Reshaping a nanobody against an FAD/NAD(P)-binding protein

An isoleucine closes the chain of our target, an FAD/NAD(P)-binding domain-containing protein from Lactobacillaceae, and lies in the site that the starting nanobody covers. All structures and binding effects described here are computed, with nothing measured.

The target sequence: MGVDFHLNTGVQEITQVGEQFVLSGDNFKLPTDMVFCTAGRIPNVDTIGIQNVGVKTDQHGVIVDDHLQTSNPKIFAMGDVVSTKRPKLTPVAGFEAGYLAGYFNGSTDPIQFKSIPTIVFGQPSLGQVGLPSNIATDDSRYMLITNDMTKWYSYHRLNEPLAKAKVVINRDTETVVGATVLSNHADYLINILTMMIDQHMKIGDFNREILAYPTLASDVQYLI

The starting nanobody: QVQLQESGGGLVQAGDSLRLSCAASGRTTENTRMGWFRQAPGKEREFVAASRGDFTIYDSVKGRFTISRNNAKNTVYLQMNSLKPEDTAVYYCVASLLRGGLYISLRDPDNYWGQGTQVTVSS

Computed backbone of the complex, before any changes:
Amino acid sequence: MGVDFHLNTGVQEITQVGEQFVLSGDNFKLPTDMVFCTAGRIPNVDTIGIQNVGVKTDQHGVIVDDHLQTSNPKIFAMGDVVSTKRPKLTPVAGFEAGYLAGYFNGSTDPIQFKSIPTIVFGQPSLGQVGLPSNIATDDSRYMLITNDMTKWYSYHRLNEPLAKAKVVINRDTETVVGATVLSNHADYLINILTMMIDQHMKIGDFNREILAYPTLASDVQYLI
Amino acid sequence: QVQLQESGGGLVQAGDSLRLSCAASGRTTENTRMGWFRQAPGKEREFVAASRGDFTIYDSVKGRFTISRNNAKNTVYLQMNSLKPEDTAVYYCVASLLRGGLYISLRDPDNYWGQGTQVTVSS
Repeated sequence: MGVDFHLNTGVQEITQVGEQFVLSGDNFKLPTDMVFCTAGRIPNVDTIGIQNVGVKTDQHGVIVDDHLQTSNPKIFAMGDVVSTKRPKLTPVAGFEAGYLAGYFNGSTDPIQFKSIPTIVFGQPSLGQVGLPSNIATDDSRYMLITNDMTKWYSYHRLNEPLAKAKVVINRDTETVVGATVLSNHADYLINILTMMIDQHMKIGDFNREILAYPTLASDVQYLI
Repeated sequence: QVQLQESGGGLVQAGDSLRLSCAASGRTTENTRMGWFRQAPGKEREFVAASRGDFTIYDSVKGRFTISRNNAKNTVYLQMNSLKPEDTAVYYCVASLLRGGLYISLRDPDNYWGQGTQVTVSS
């Protein structure tokens, strides 16, 4: 790997000297050409003086562009430290790390985030991905479909006490753009819907798939 | 293979209700997807509602139109309430023999179409 670790070494300040940065703290200084800030939340970045090197922040964290680059072109930020409206989740941070690895291997495209599903585990669980249903009610491009699946064969046979779903469809593209699922199996169902959204799968193409029948997965064809 | 016969269109006043019917014959079952599209002057056909067996799909956001089905007669109905001048269109019945789903895509090559029934809503 060729990586030097400086364990138990707190960075207290970052300063810029010419084209290099100096990381400093108790009895150490470390010059470097580039800094990847992955540490902490916004209070921690404020205490190390990120503003000393021209990095802009707001109340939600470090401001970055579409390449995860800060206002200083030699400093990049990712993970929980970044100012964003996106959920700050482990899979999202992993996606950001992969993007930066590609960026430094020569890919210069802007980061393109995928849909970020969320789930609240319970009995039943609640899953959500994509365009919220309340926004769909305000825009004629979208169609909101609501289903109670509680008495559907697949859900009844598993003794699910309550199963409901909302699906948002873009009329122009004929694709699913959002979903909310209440079910003991919402985790599996929301991930199927997430893949459909991310691949921009046409509803007609999904409905022509040969799926194992009858199953909770094949019943997704009846939600759309 | 599939014949569709629409009825119930006409001229009505804003605020009125109207019920369209579409009877299917030929190679159909209760699992044949049946539904409605409409085409306003100068616009493309747009999906309104569909039914397959006891399942229905319609735009719950607009709330004024509901679809129902008599499976024994292979007939679907479009109940249109509180009609507005912008609902003026040719309403087409559609049937699709493709398995899976409820949504009927305008682009499906195996769609069977009725001849359409004019609904005109005057102010």

Numbering runs sequentially along each chain. Every trial mutates the parent sequence, meaning the best nanobody so far. Positions 52 to 59 lie in its CDR2 loop, and 98 to 110 in CDR3.

At the outset, binder Ile57 rests on target Ile145, Gly101 shares a backbone hydrogen bond with target Gln221, and Asp108 forms a salt bridge with target Arg208. Is predicted binding enhanced by Ile57→Val + Gly101→Tyr + Asp108→Glu? No, it is greatly diminished. No reliable pose emerges. A tyrosine ring may not fit where glycine approaches the target backbone, but any of the mutations could be responsible.

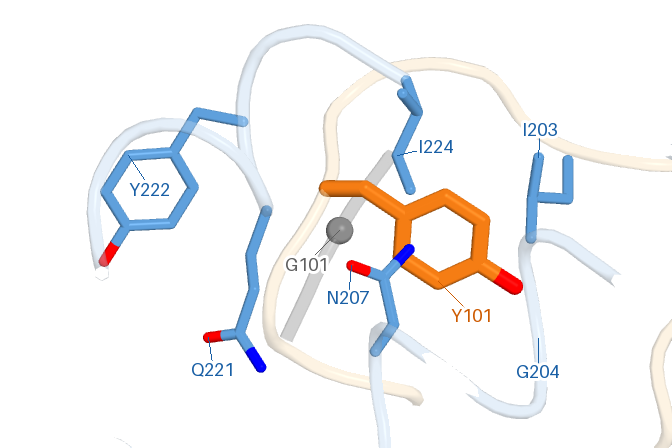
Gly101→Tyr near target Gln221, Tyr222 and Ile224, with the old residue gray, the new one orange and the target's residues blue. In every panel, a dashed line is a polar contact in that particular model; some don't hold up in repeat predictions, and the text doesn't count them.

Binder Phe55 lies against target Trp152, while Gly100 grazes target Asn207 and Gln221. Is the effect of Phe55→Ile + Gly100→Glu on predicted affinity positive, negative, or null? Negative. The binder's placement becomes uncertain, so lost aromatic packing and an awkward new charge are only possible explanations.

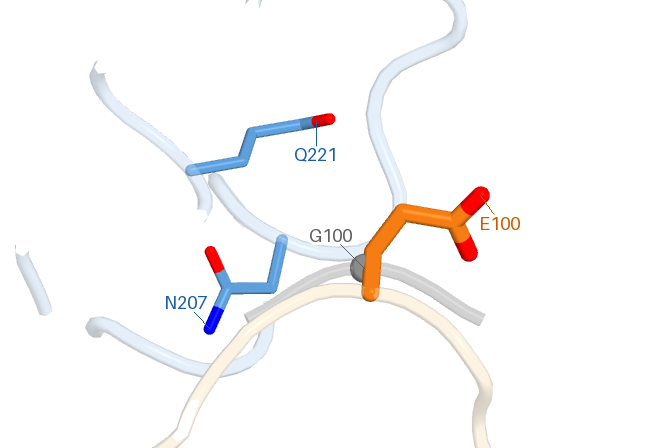
Gly100→Glu beside target Asn207 and Gln221.

Binder Asp59 touches target Met143 and pairs with Arg171, Arg99 hydrogen-bonds to the backbone of target Glu209, and Gly100 makes only glancing contact. How would you evaluate Asp59→Tyr + Arg99→Lys + Gly100→Glu? Computed affinity decreases sharply. There is no dependable complex to inspect, though tyrosine cannot supply the negative charge that complemented target Arg171.

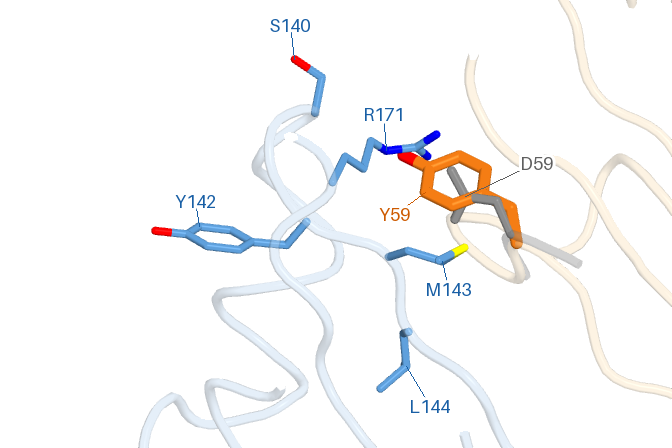
Asp59→Tyr near target Met143 and Arg171.

Binder Gly101 holds the backbone of target Gln221, and Arg107 just brushes target Glu174. Does Gly101→Leu + Arg107→Asn enhance modelled binding? No, it reduces it greatly. The new contacts cannot be trusted. Bulk at 101 is again a suspect, as is removing a positive charge near a glutamate.

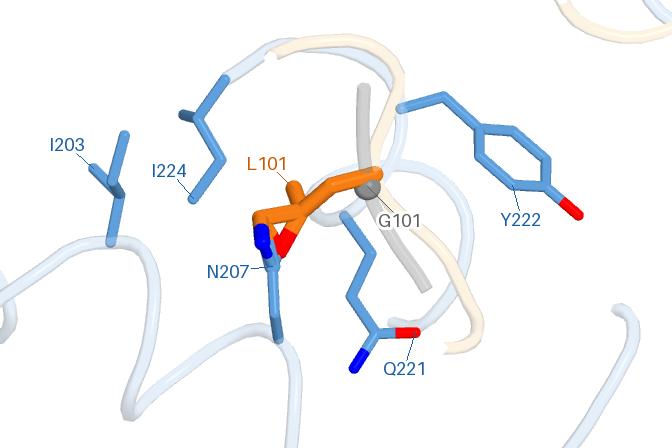
Gly101→Leu near target Gln221, Tyr222 and Ile224.

Binder Asp59 and Asp108 pair with target Arg171 and Arg208 respectively, while Gly100 skims the surface. Is Asp59→Asn + Gly100→Tyr + Asp108→Arg expected to bind worse? Yes, far worse. The pose is unresolved, but chemistry suggests a reason: both salt bridges lose their acid, and position 108 could now repel its former partner.

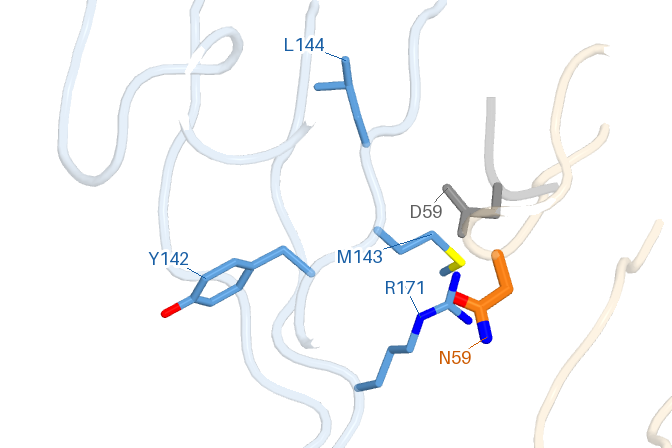
Asp59→Asn, laid onto the parent's pose, near target Met143 and Arg171.

Binder Arg99 reaches the backbone of target Glu209. Binder Tyr103 nestles against target Met143, Glu174 and Ile203, hydrogen-bonding to Glu174 and, backbone to backbone, to Ile224. Is predicted binding enhanced by Arg99→Lys + Tyr103→Phe? Yes, and this becomes the parent sequence. Lys99 keeps the Glu209 bond, adds hydrogen bonds with target Asn207 and lies along Gln221 and Tyr222. Phe103 gives up the tyrosine's hydrogen bonds but reaches target Ile169, and binder Leu98 meets Asn207. A closer CDR3 fit may explain the gain, though neither mutation can be credited alone.

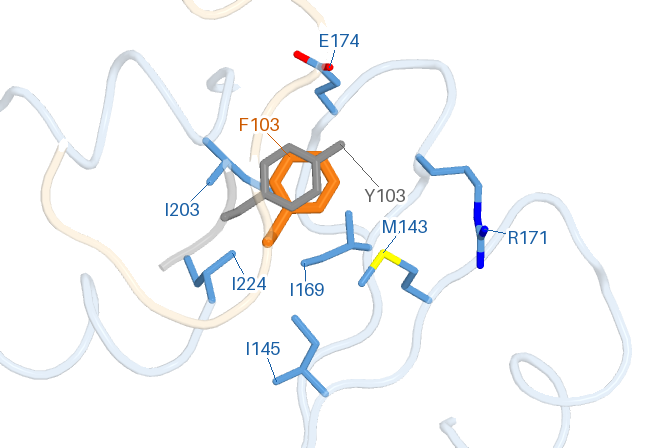
Tyr103→Phe among target Met143, Ile169, Glu174 and Ile203.

In this parent, binder Arg52 scarcely reaches target Tyr222, Tyr58 has no lasting contact, and Asp108 still pairs with target Arg208. Is the computed effect of Arg52→Ile + Tyr58→Phe + Asp108→Glu on affinity positive, negative, or null? Strongly negative. No convincing pose results. Glutamate keeps the charge, but its extra length might spoil the salt bridge, unless the CDR2 mutations are to blame.

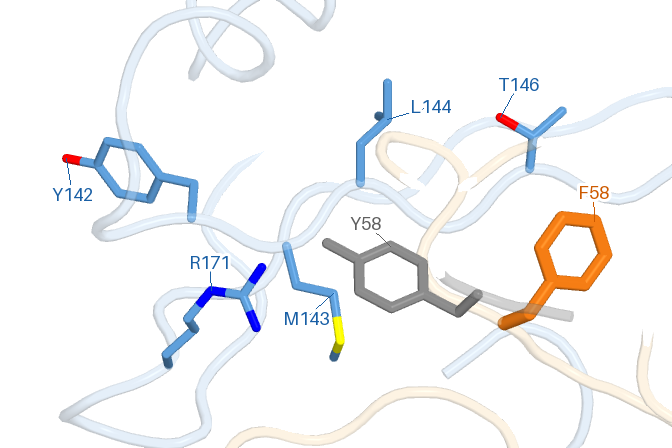
Tyr58→Phe near target Tyr142, Met143 and Leu144.

Binder Ile57 no longer touches the target consistently. What does Ile57→Leu do to affinity? Predicted affinity increases, and leucine joins the parent sequence. It settles onto target Met143 and Ile145, although binder Lys99 loses its packing with Gln221 and Tyr222. Leucine is as large as isoleucine but branches farther from the backbone, which probably suits this hydrophobic strand better.

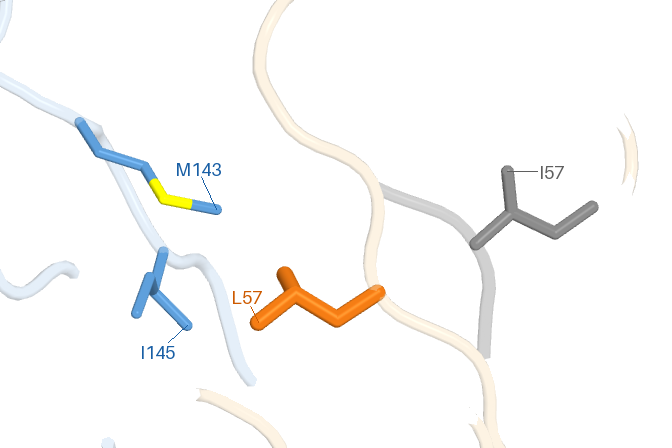
Ile57→Leu beside target Met143 and Ile145.

Binder Asp59 pairs with target Arg171, and Gly101 retains its backbone bond to target Gln221. Does Asp59→Glu + Gly101→Met enhance predicted binding? No, it reduces it greatly. Glu59 preserves the salt bridge, while Met101 switches its backbone bond to target Ile224. Binder Lys99 and Arg107 lose bonds to the backbones of target Asn207 and Asp172 respectively, suggesting that CDR3 is displaced.

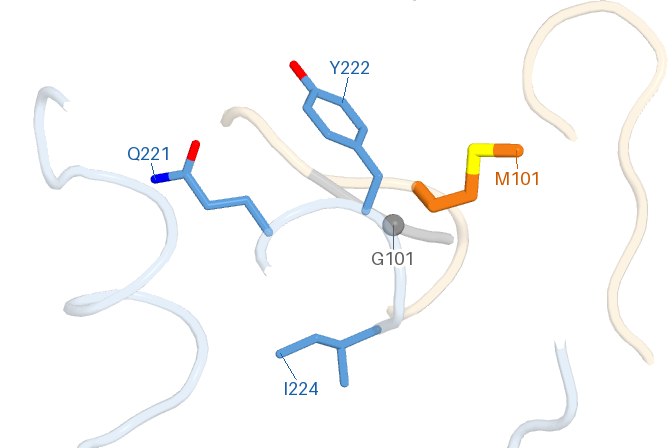
Gly101→Met near target Gln221, Tyr222 and Ile224.

Binder Arg52 grazes target Tyr222, while the backbones of Gly101 and Leu106 bond to target Gln221 and Glu174 respectively. Is Arg52→Tyr + Gly101→Leu + Leu106→Ser expected to bind worse? Yes, much worse. Without a credible pose the cause stays open, though every variant so far with a large residue at 101 has fared badly.

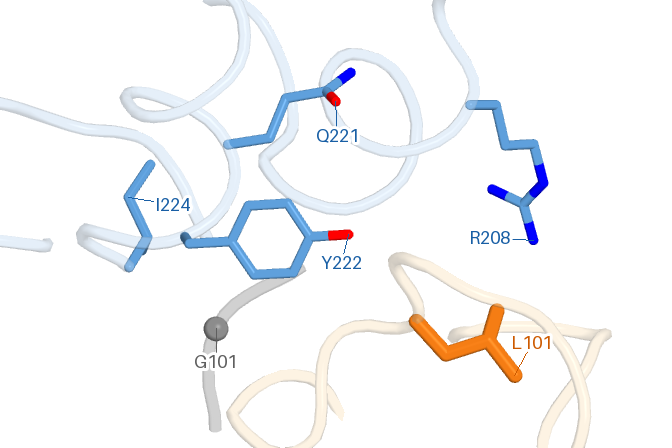
Gly101→Leu, laid onto the parent's pose, near target Gln221, Tyr222 and Ile224.

Binder Leu98 covers Gly204, Asn207 and Arg208 on a target helix, and Ser105 hydrogen-bonds to target Glu174. Is modelled binding enhanced by Leu98→Val + Ser105→Gln? No, it is essentially unaltered, and the parent sequence stands. The shorter Val98 touches only Arg208, while Gln105 trades the hydrogen bond for packing against target Glu174 and Ile203. Both positions may be tolerant, or their effects may cancel.

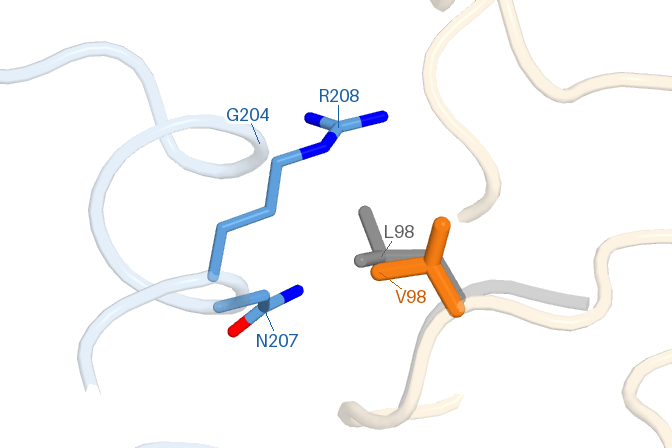
Leu98→Val beside target Gly204, Asn207 and Arg208.

Binder Gly101 bonds to target Gln221, and Ser105 to target Glu174. Between them, Phe103 contacts target Met143, Ile169 and Ile203 and shares a backbone bond with Ile224. Is the effect of Gly101→Ser + Phe103→Tyr + Ser105→Ala on predicted affinity positive, negative, or null? Positive, and all three enter the parent sequence. Ser101 tucks against target Ile145, Leu223 and Ile224, bonding to the Ile224 backbone through both its own backbone and its hydroxyl. Tyr103 rests on target Met143, Ile145 and Ile169, and Ala105 on Glu174 and Ile203. Binder Lys99 regains its earlier packing but loses its bonds to the target backbone, and Leu57 leaves Ile145. Serine plausibly adds a hydrogen bond without crowding, though its contribution is not isolated.

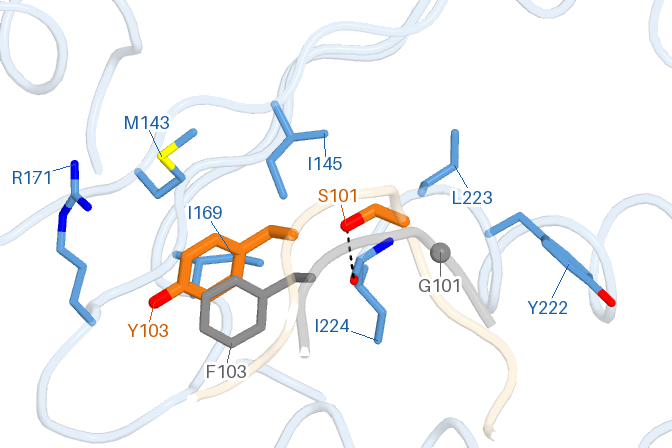
Gly101→Ser + Phe103→Tyr among target Met143, Ile145, Ile169, Leu223 and Ile224.

Binder Lys99 now engages target Asn207, Gln221 and Tyr222, while Ser101 holds the target's chain end. How would you evaluate the reversions Lys99→Arg + Ser101→Gly? Computed affinity decreases. Arg99 contacts target Tyr213 and Tyr222, and Gly101 returns to its Gln221 bond. Losing the serine's hold on Ile224 is a likely cost, but the lysine may matter too.

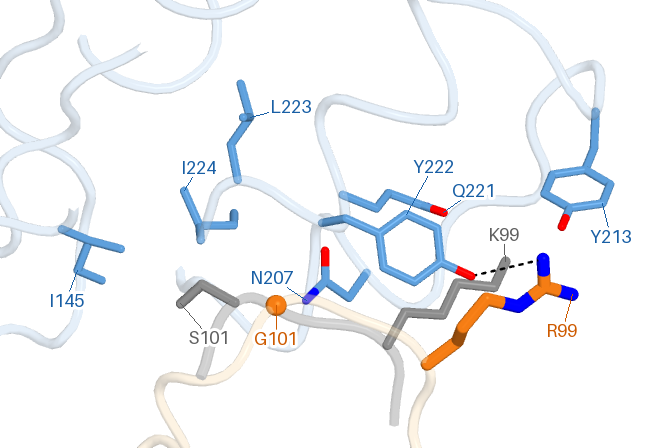
Lys99→Arg + Ser101→Gly near target Asn207, Tyr213, Gln221, Tyr222 and Ile224.

Binder Tyr103 lies across target Met143, Ile145 and Ile169. Does Tyr103→Ile enhance predicted binding? No, it reduces it severely. Isoleucine keeps Met143 and Ile145 but exchanges Ile169 for Ile203. Binder Ser101 loses its backbone-to-backbone bond, Arg107 its bond to target Arg171, and Pro109 its contact with target Arg208. Hydrophobicity alone seems insufficient: the ring probably fills this patch and positions the surrounding loop.

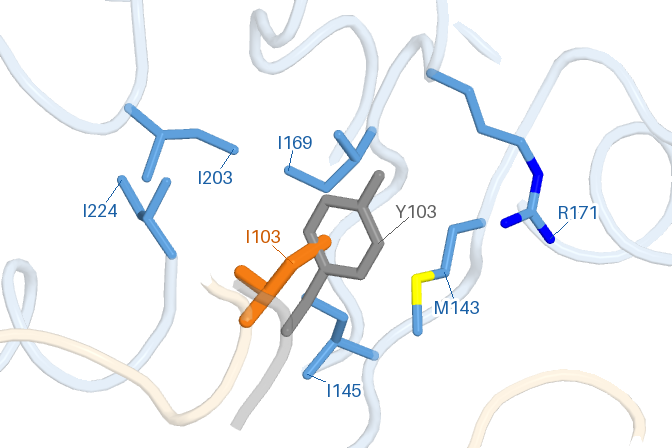
Tyr103→Ile among target Met143, Ile145, Ile169 and Ile203.

The best design overall carries Ile57→Leu + Arg99→Lys + Gly101→Ser + Ser105→Ala, with Tyr103 restored. Its interface is confidently modelled, and it is predicted to bind far better than the starting nanobody.

Its sequence: QVQLQESGGGLVQAGDSLRLSCAASGRTTENTRMGWFRQAPGKEREFVAASRGDFTLYDSVKGRFTISRNNAKNTVYLQMNSLKPEDTAVYYCVASLLKGSLYIALRDPDNYWGQGTQVTVSS

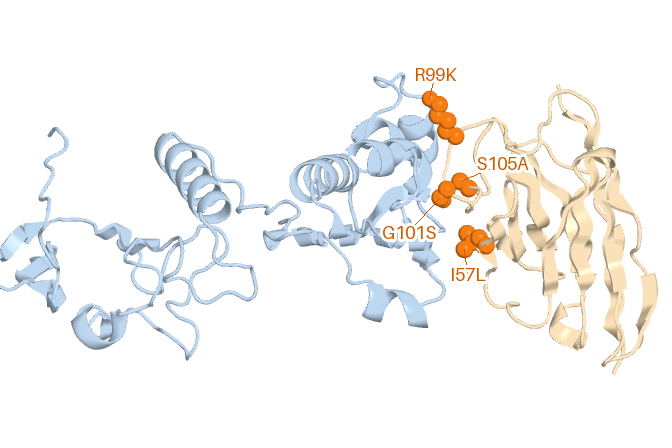
The final complex, with the target pale blue, the binder pale orange and the side chains that differ from the start as orange spheres.

For this target, the predictions favor an aromatic ring at binder position 103 over the hydrophobic strands bearing Met143, Ile145 and Ile169, with leucine at 57 alongside. Those two preferences rest on single mutations. Combined mutations support a small serine at 101 against target Ile224, lysine at 99 beside target Asn207 and Gln221, and alanine at 105, where a hydrogen bond appears dispensable.

Around this core, the models favor complementary charges: binder Asp59 with target Arg171, binder Asp108 and Asp110 with target Arg208, and binder Arg107 with target Glu174. They argue against replacing the ring at 103 with isoleucine and, less directly, against bulky residues at 101, glutamate or tyrosine at 100, and disturbing the aspartates at 59 and 108.